# A helical minibinder against a Kribbella CdiI immunity protein

The target, a CdiI immunity protein domain-containing protein from Kribbella (possibly one domain of it): MTEEIHVSYSGEYWLKHSDAPFATFLAVVQSHLHSEADPDNFAALKRRAQSDRPDDAELQTFRSELSRLLAGDREGLPSDAIGLAADGDDWSTDDEFLLWLWQQLYPNEPVPSGQ

The starting minibinder: SEEREMLEAIKEALLEAIEELRKIKRNGRNALRAESDKINELPEELGEEKEELKRKARERYKALKAVIDAKMAVLAQALEEVEEKLSQ

Modelled complex:
Amino acid sequence: MTEEIHVSYSGEYWLKHSDAPFATFLAVVQSHLHSEADPDNFAALKRRAQSDRPDDAELQTFRSELSRLLAGDREGLPSDAIGLAADGDDWSTDDEFLLWLWQQLYPNEPVPSGQ
Amino acid sequence: SEEREMLEAIKEALLEAIEELRKIKRNGRNALRAESDKINELPEELGEEKEELKRKARERYKALKAVIDAKMAVLAQALEEVEEKLSQ
């Protein structure tokens, strides 16, 4: 007898479950873009992305997860997670937010696709 | 019908208003970030004053966001009602 266990995440799950789906992406968005975050944090995130250090493991994971999201991979991502992390609906869709974010952080690189 | 045409015009006006409110909120957040950049240009010796200026700027944005979000919620409810009537 074997039962398949489906882990279903809700709320701000990335705060307690760092290995959960897209947890690094959501944590970085929340700490840098959330309306309660220090307004200097977005400029700091842009500088981290521009430096592109291979030993910045958090940002390398963040970039990988953002790339997957833009390519259409949303496996395990609750529909409200991005909105909770960014704190609002400044954009009418998550896709518009994700595209804007890529263009801000990686303006000289093609937008990832699900090739 | 004249009623359906009026409902579709109202729907379009609501969608435009919601999008304009999103734009205002985006511009407000961008303005907050730009203001923080200006505050950071002040001399380091003014650290306490710089932090107070940032707190006030953040509170102004939070007040704007609260007003915009409340207006968007009212418009979203009106849009739901219009769409329900159009689905009949």
């Amino acid at each position: 007898m074997t039962e398949e266990i489906h882990v279903s995440y809700s709320g701000e799950y990335w705060l307690k479950h760092s290995d959960a789906p897209f947890a690094t992406f959501l944590a970085v968005v929340q700490s840098h873009l959330h309306s309660e975050a220090d307004p200097d944090n977005f400029a700091a995130l842009k500088r981290r992305a521009q430096s592109d250090r291979p030993d910045d493991a958090e940002l390398q994971t963040f970039r990988s997860e953002l790339s997957r999201l833009l390519a259409g991979d949303r496996e395990g991502l609750p529909s409200d997670a991005i909105g909770l992390a960014a704190d609002g609906d400044d954009w009418s869709t998550d896709d518009e937010f994700l595209l804007w974010l890529w263009q801000q952080l990686y303006p000289n690189e093609p937008v990832p696709s699900g090739q | 019908s004249e009623e359906r045409e009026m409902l579709e015009a109202i729907k379009e006006a609501l969608l435009e208003a919601i999008e304009e409110l999103r734009k205002i909120k985006r511009n407000g957040r961008n303005a907050l970030r730009a203001e923080s950049d200006k505050i950071n240009e002040l001399p380091e010796e003014l650290g306490e004053e710089k932090e107070e200026l940032k707190r006030k700027a953040r509170e102004r944005y939070k007040a704007l966001k609260a007003v915009i979000d409340a207006k968007m919620a009212v418009l979203a409810q009106a849009l739901e009602e219009v769409e329900e009537k159009l689905s009949q």

All structures and outcomes here were computed, so they are predictions of binding rather than measurements.

## Contacts with the target's loops

The first step, R26W/L32F/R58N, was predicted to weaken binding greatly relative to the starting design, which remained the template for further mutations. Binder R26 and R58 had hydrogen-bonded to the backbone of target D90 and E36, respectively, while L32 lay against target P39. The variant could not be placed reliably, perhaps because neither tryptophan nor asparagine reproduces the reach of arginine's guanidinium group.

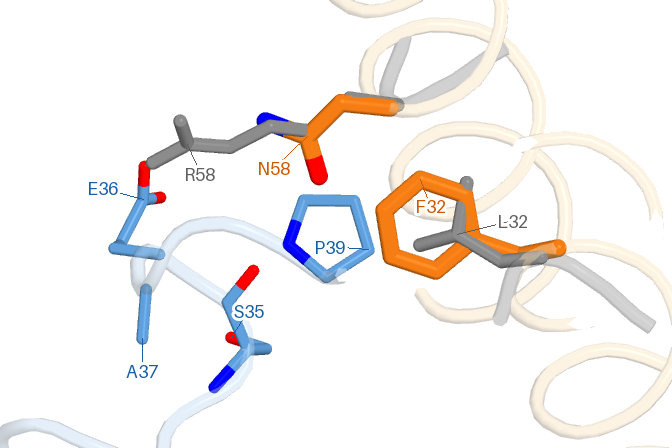
R58N and L32F overlaid on the earlier pose near target E36 and P39, with old side chains gray, new ones orange and target residues blue. Here and below, any dashes link polar atoms that lie close in one sampled model; the text follows the consensus of the predictions, so the two can differ.

L32F/K54R/K65I also came out far behind in the prediction. Binder K54 had formed a salt bridge with target D40, and K65 had paired with target D87 while resting on S35. No dependable binding geometry emerged. Isoleucine cannot form a salt bridge, but L32F, shared with the previous step, was also a suspect.

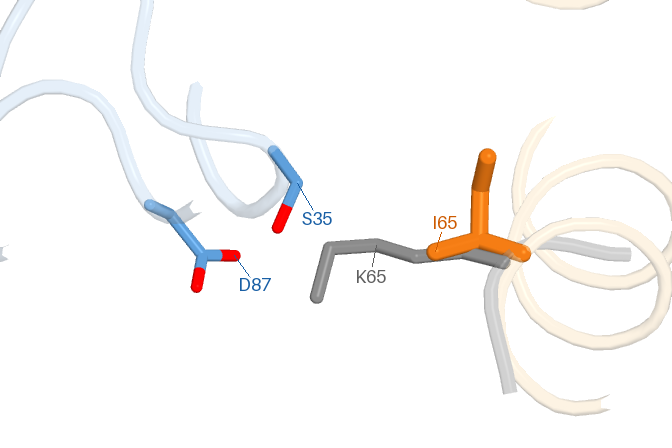
K65I overlaid on the earlier pose beside target S35 and D87.

The calculation strongly disfavored R22N/R33H/K65R, leaving the binder's position uncertain. Binder R22 had hydrogen-bonded to the backbone of target D89 and stretched along D90, W91 and S92, while R33 touched target F42. Shortening both side chains may have cost these contacts, even with a positive charge retained at binder position 65.

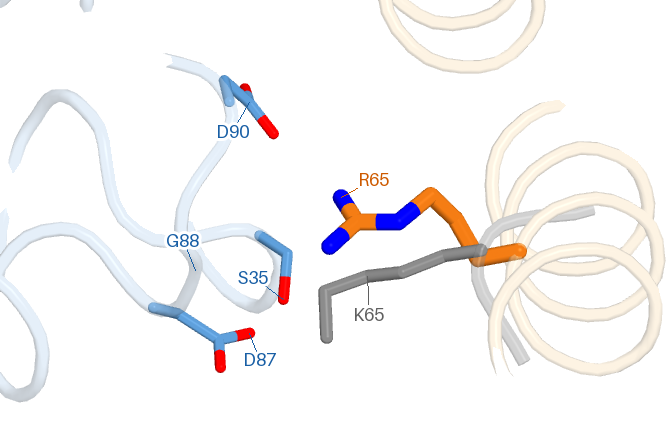
K65R overlaid on the earlier pose among target S35, D87, G88 and D90.

With K25H/R29G/Y61K, the modelled interface deteriorated sharply. Binder R29 had linked the backbone of target L33, A86 and D87 and formed a salt bridge with D90. Binder K25 had paired with target D89 and D90, whereas Y61 only grazed the target. Without a credible model the cause stayed open, though glycine offers none of arginine's side-chain bonds and tends to loosen a helix.

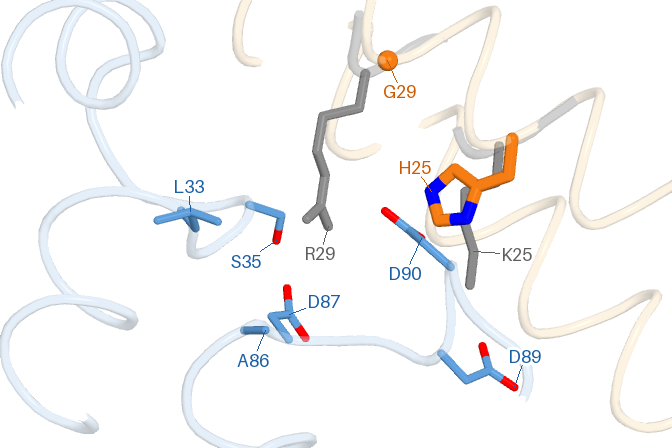
R29G and K25H overlaid on the earlier pose near target L33, A86, D87, D89 and D90.

E20A/K25R/S36F was predicted to destabilize the complex, and the starting design again stayed as the template. Binder S36 had sat against target P39 and hydrogen-bonded to D40, while E20 had no lasting contact. The variant's placement was unreliable. Arginine preserved the charge of binder K25, so the bulky phenylalanine, which lacks serine's hydroxyl, was a plausible culprit.

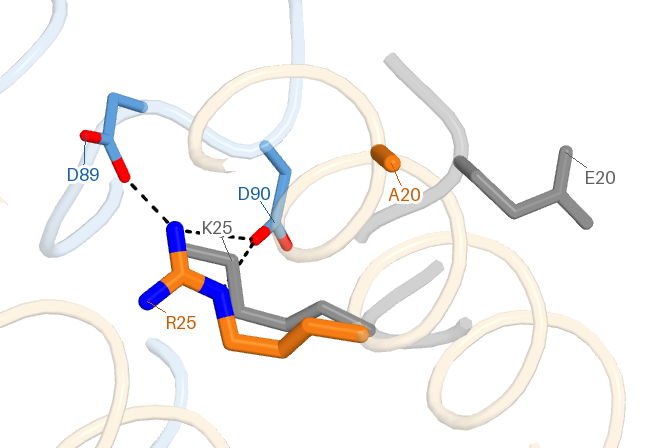
K25R and E20A, shown with target D89 and D90.

## The patch around target F42 and the binder's outer positions

K25L/R33W/A76K was predicted to strengthen binding greatly and became the template. Where binder R33 had touched only target F42, W33 spread across target L33, P39, F42 and W100, a nonpolar patch well suited to an indole ring. Binder L25 gave up the lysine's salt bridges but lay against target D89 and D90, and the new K76 paired with D89.

Elsewhere, binder K65 gained a hydrogen bond to the backbone of target D87, and binder D37 and D69 no longer crowded the like charges of target D40 and D89. The tryptophan's burial was an attractive explanation, although no mutation was tested alone.

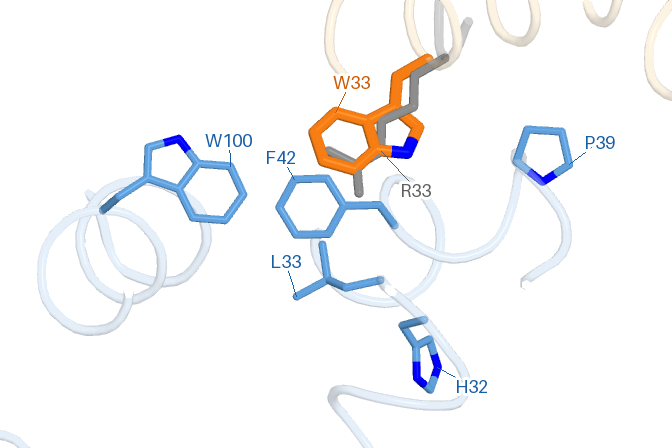
R33W among target H32, L33, P39, F42 and W100.

A17K/E59D/E81I came out ahead in the prediction and was carried forward. None of these binder positions touched the target steadily, before or after, and binder W33 even lost its contact with target P39. The contacts did not explain the gain, though a more positive net charge may have suited this acidic target.

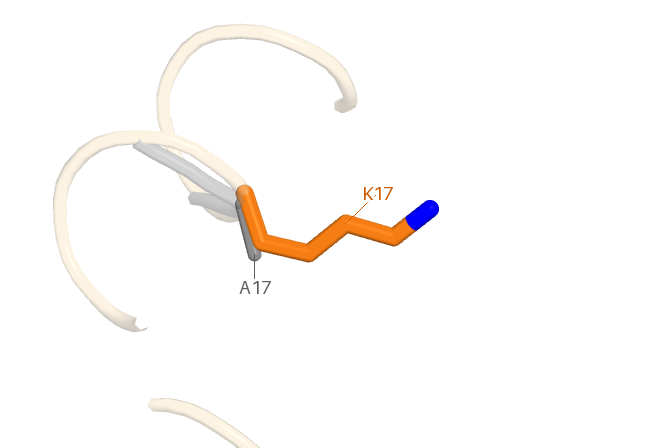
A17K, with no target residue close enough to be drawn.

L25K/D59K/L64F was heavily disfavored by the calculation. The restored binder K25 formed a salt bridge with target D90 but lost leucine's packing against D89, and positions 59 and 64 stayed clear of the target. Binder R29 no longer rested on target D90, and K65 lost its packing and backbone hydrogen bond at target D87. Added positive charge apparently could not make up for a looser fit along this loop.

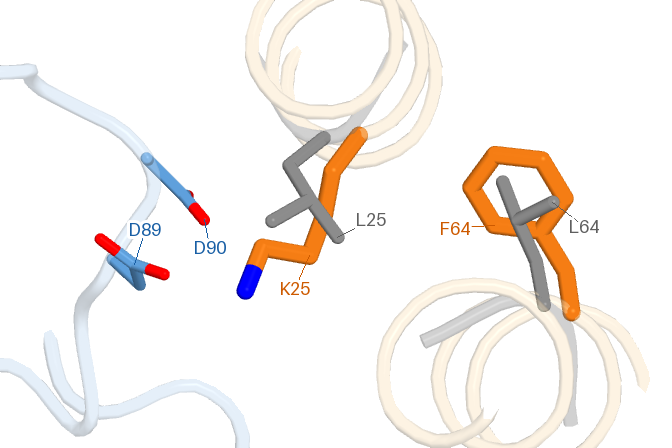
L25K and L64F, shown with target D89 and D90.

The step E19D/W33F/D37Y was predicted to weaken binding severely and produced no trustworthy arrangement. Binder W33 had covered target L33, F42 and W100, while D37 only brushed target A43 and E19 made no steady contact. The smaller phenylalanine may have underfilled the patch, or the new tyrosine may have crowded its edge.

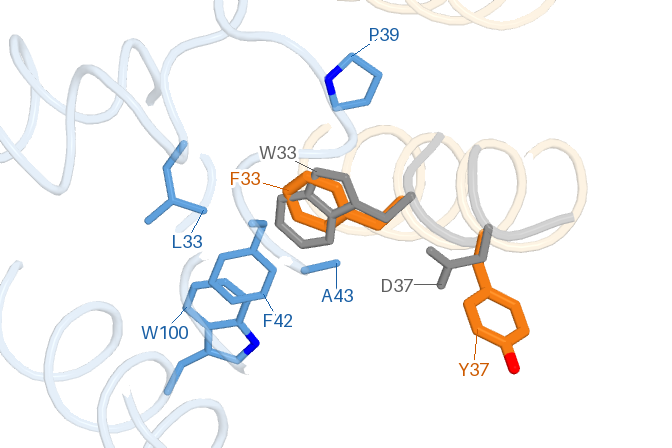
W33F and D37Y near target L33, P39, F42, A43 and W100.

## Around target E36, D40 and D90

R26E/N40R/R58M came out behind the template in the prediction. Binder R26 had bonded to the backbone of target D90 and lain against W91, whereas E26 scarcely reached D90, as might be expected of an acid facing an acidic loop. Binder R40 replaced a hydrogen bond to target D40 with a salt bridge, but approached the like charge of target R47. Binder M58 traded arginine's bond to the backbone of target E36 for packing across E36 and P39.

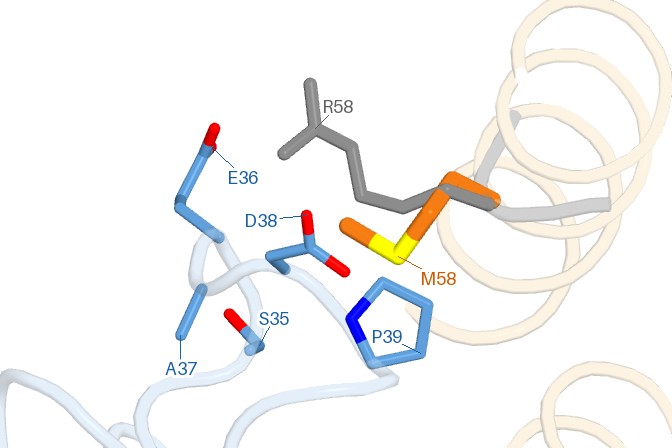
R58M beside the target stretch from S35 to P39.

The modelled interface deteriorated markedly with R26K/Y61N/K65A. Binder K26 kept its packing on target D90 and W91 and found a salt bridge with E96, but lost the backbone hydrogen bond. Binder N61 and A65 fell out of contact, giving up target S35 and all of the lysine's interactions with D87. Binder D69 also came near the like charge of target D89. The new salt bridge seemed poor compensation for these losses.

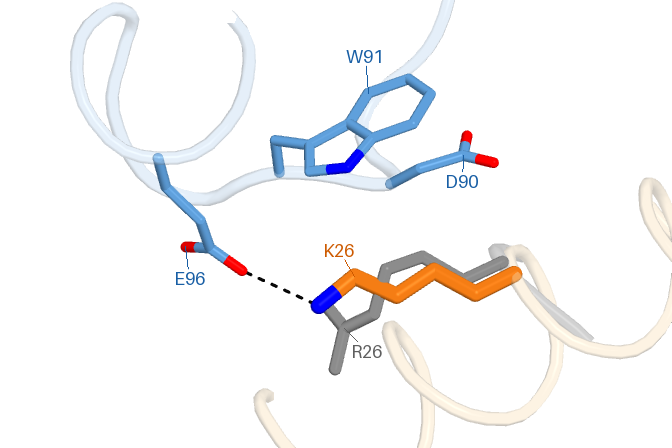
R26K near target D90, W91 and E96.

D37A/R55K/R58M was predicted to stabilize the complex and became the next template. Binder M58 again lay across target E36 and P39, its flexible nonpolar chain suiting the proline ring, and W33 regained contact with P39. Binder A37 just brushed target D40, with no negative charge to repel it, while position 55 remained out of contact. Because R58M appeared here too, its earlier setback probably came from R26E, N40R or both, though its own benefit was not isolated.

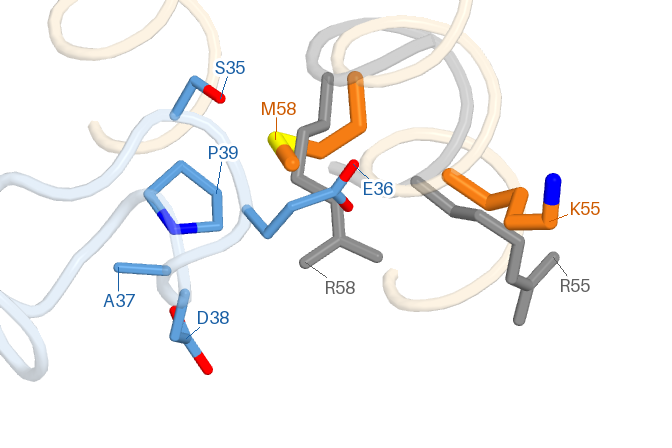
R58M and R55K, shown with target S35 through P39.

## The rim and center of the interface

E3Y/E20P/M72I left predicted binding essentially unchanged, so the template was kept. Binder I72 settled against target D89, which methionine had only skimmed, but K65 lost its salt bridge with target D87. These effects may have offset each other. Binder positions 3 and 20 stayed off the interface, although proline is generally a risk within a helix.

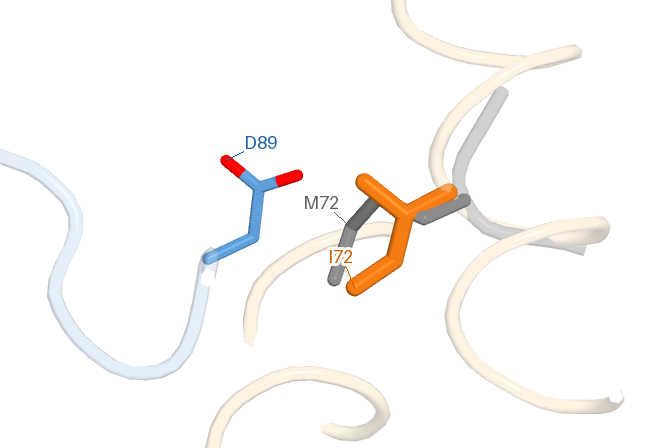
M72I next to target D89.

R29Y/W33F/K76N was predicted to destabilize the complex greatly, and no convincing model formed. The step replaced binder R29, which bonded to target L33, A86 and D90, shrank the ring covering the nonpolar patch, and removed the charge paired with target D89. Any of these could have mattered. W33F had now appeared in two heavily disfavored variants, but never alone.

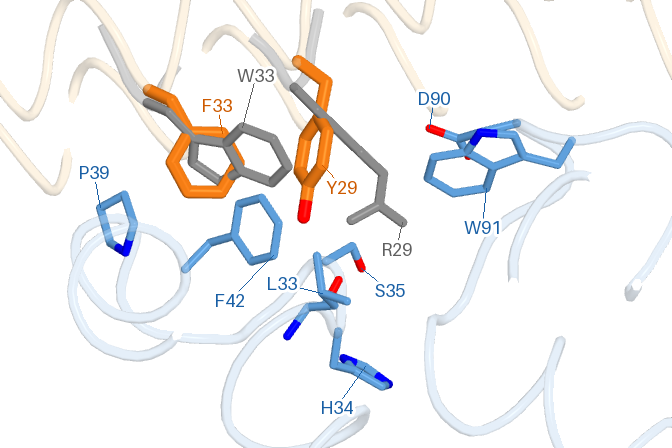
R29Y and W33F overlaid on the earlier pose near target L33, P39, F42, D90 and W91.

L25F/N40Y/Y61L fell far behind in the prediction. In the template, binder L25 fitted against target D89 and D90, N40 hydrogen-bonded to target D40, and Y61 leaned on target S35. Larger rings at binder positions 25 and 40 may not have fitted, but the variant's placement was too uncertain to tell.

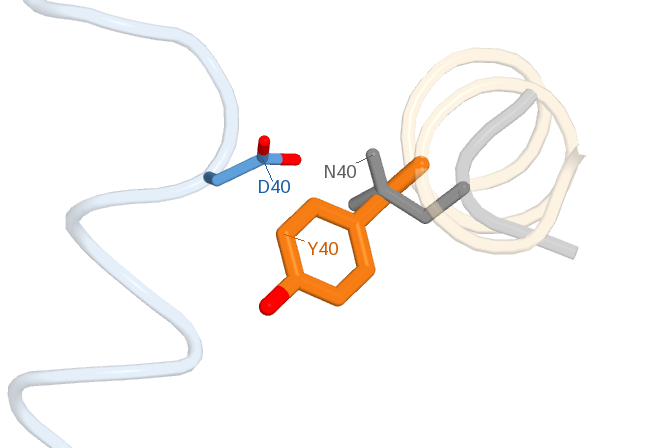
N40Y overlaid on the earlier pose beside target D40.

The calculation was about neutral toward A31V/E45S/L64I, which was not adopted. These binder positions had no persistent target contact in either design, and no contacts changed elsewhere, consistent with modest substitutions being tolerated away from the interface.

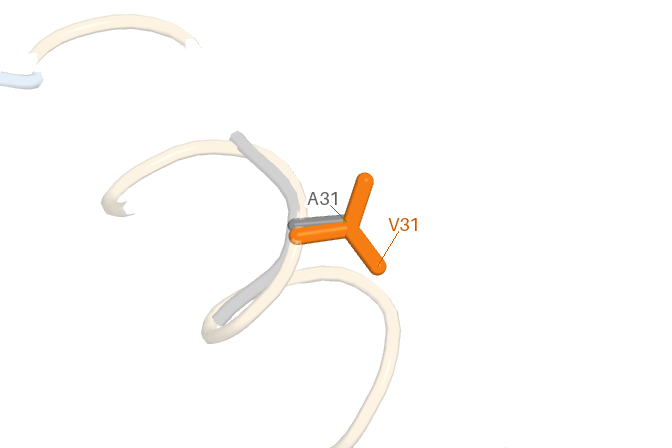
A31V, with no target residue within drawing range.

L25Y/R29S/K65Y was strongly disfavored by the calculation and yielded no reliable complex. It removed the salt bridges from binder R29 to target D90 and from binder K65 to target D87, and put a ring where L25 had fitted. Neither serine nor tyrosine supplies a positive charge, so the hold on the acidic loop probably suffered.

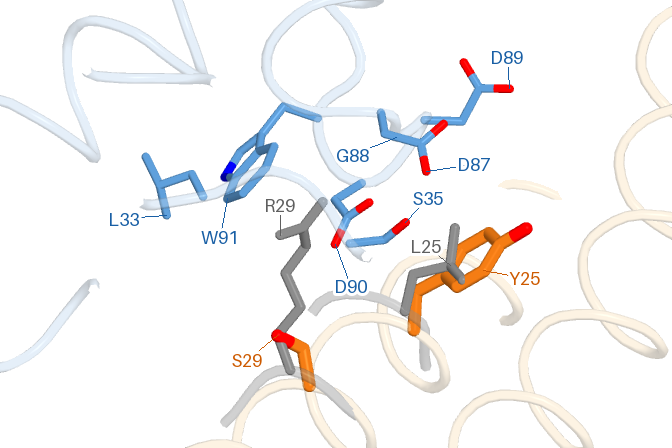
R29S and L25Y overlaid on the earlier pose near target L33, S35 and D87 through W91.

## What the target asks of a binder

The best design overall combined K25L/R33W/A76K, A17K/E59D/E81I and D37A/R55K/R58M. It came out far ahead of the start in the prediction, with a confidently modelled interface.

Its sequence: SEEREMLEAIKEALLEKIEELRKILRNGRNALWAESAKINELPEELGEEKEELKKKAMDRYKALKAVIDAKMAVLKQALEIVEEKLSQ

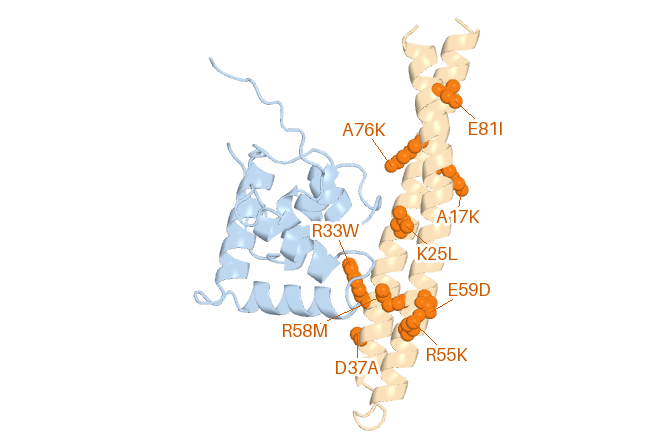
The final complex, with the target pale blue, the binder pale orange and side chains that differ from the start as orange spheres.

The predictions favored long, basic side chains along the target's acidic D87–D90 loop: binder R22, R26 and R29 to bond with the backbone, with R29, K65 and K76 supplying salt bridges. Among them, leucine was the favored residue at binder position 25. They also favored binder W33 on the patch of target L33, P39, F42 and W100, with L32 and M58 against P39. Binder S36, N40 and K54 offered polar partners to target D40, while K62 paired with target E36 and Y61 rested on S35.

Disfavored variants tended to replace the anchoring arginines or K65, shrink W33, put aromatic rings at binder positions 25, 32, 36, 37 or 40, or face the acidic loop with another acid. Since mutations always came in groups, these are patterns rather than individual verdicts. Overall, the calculation preferred a covered nonpolar patch and preserved hydrogen bonds to the acidic loop's backbone over simply adding salt bridges.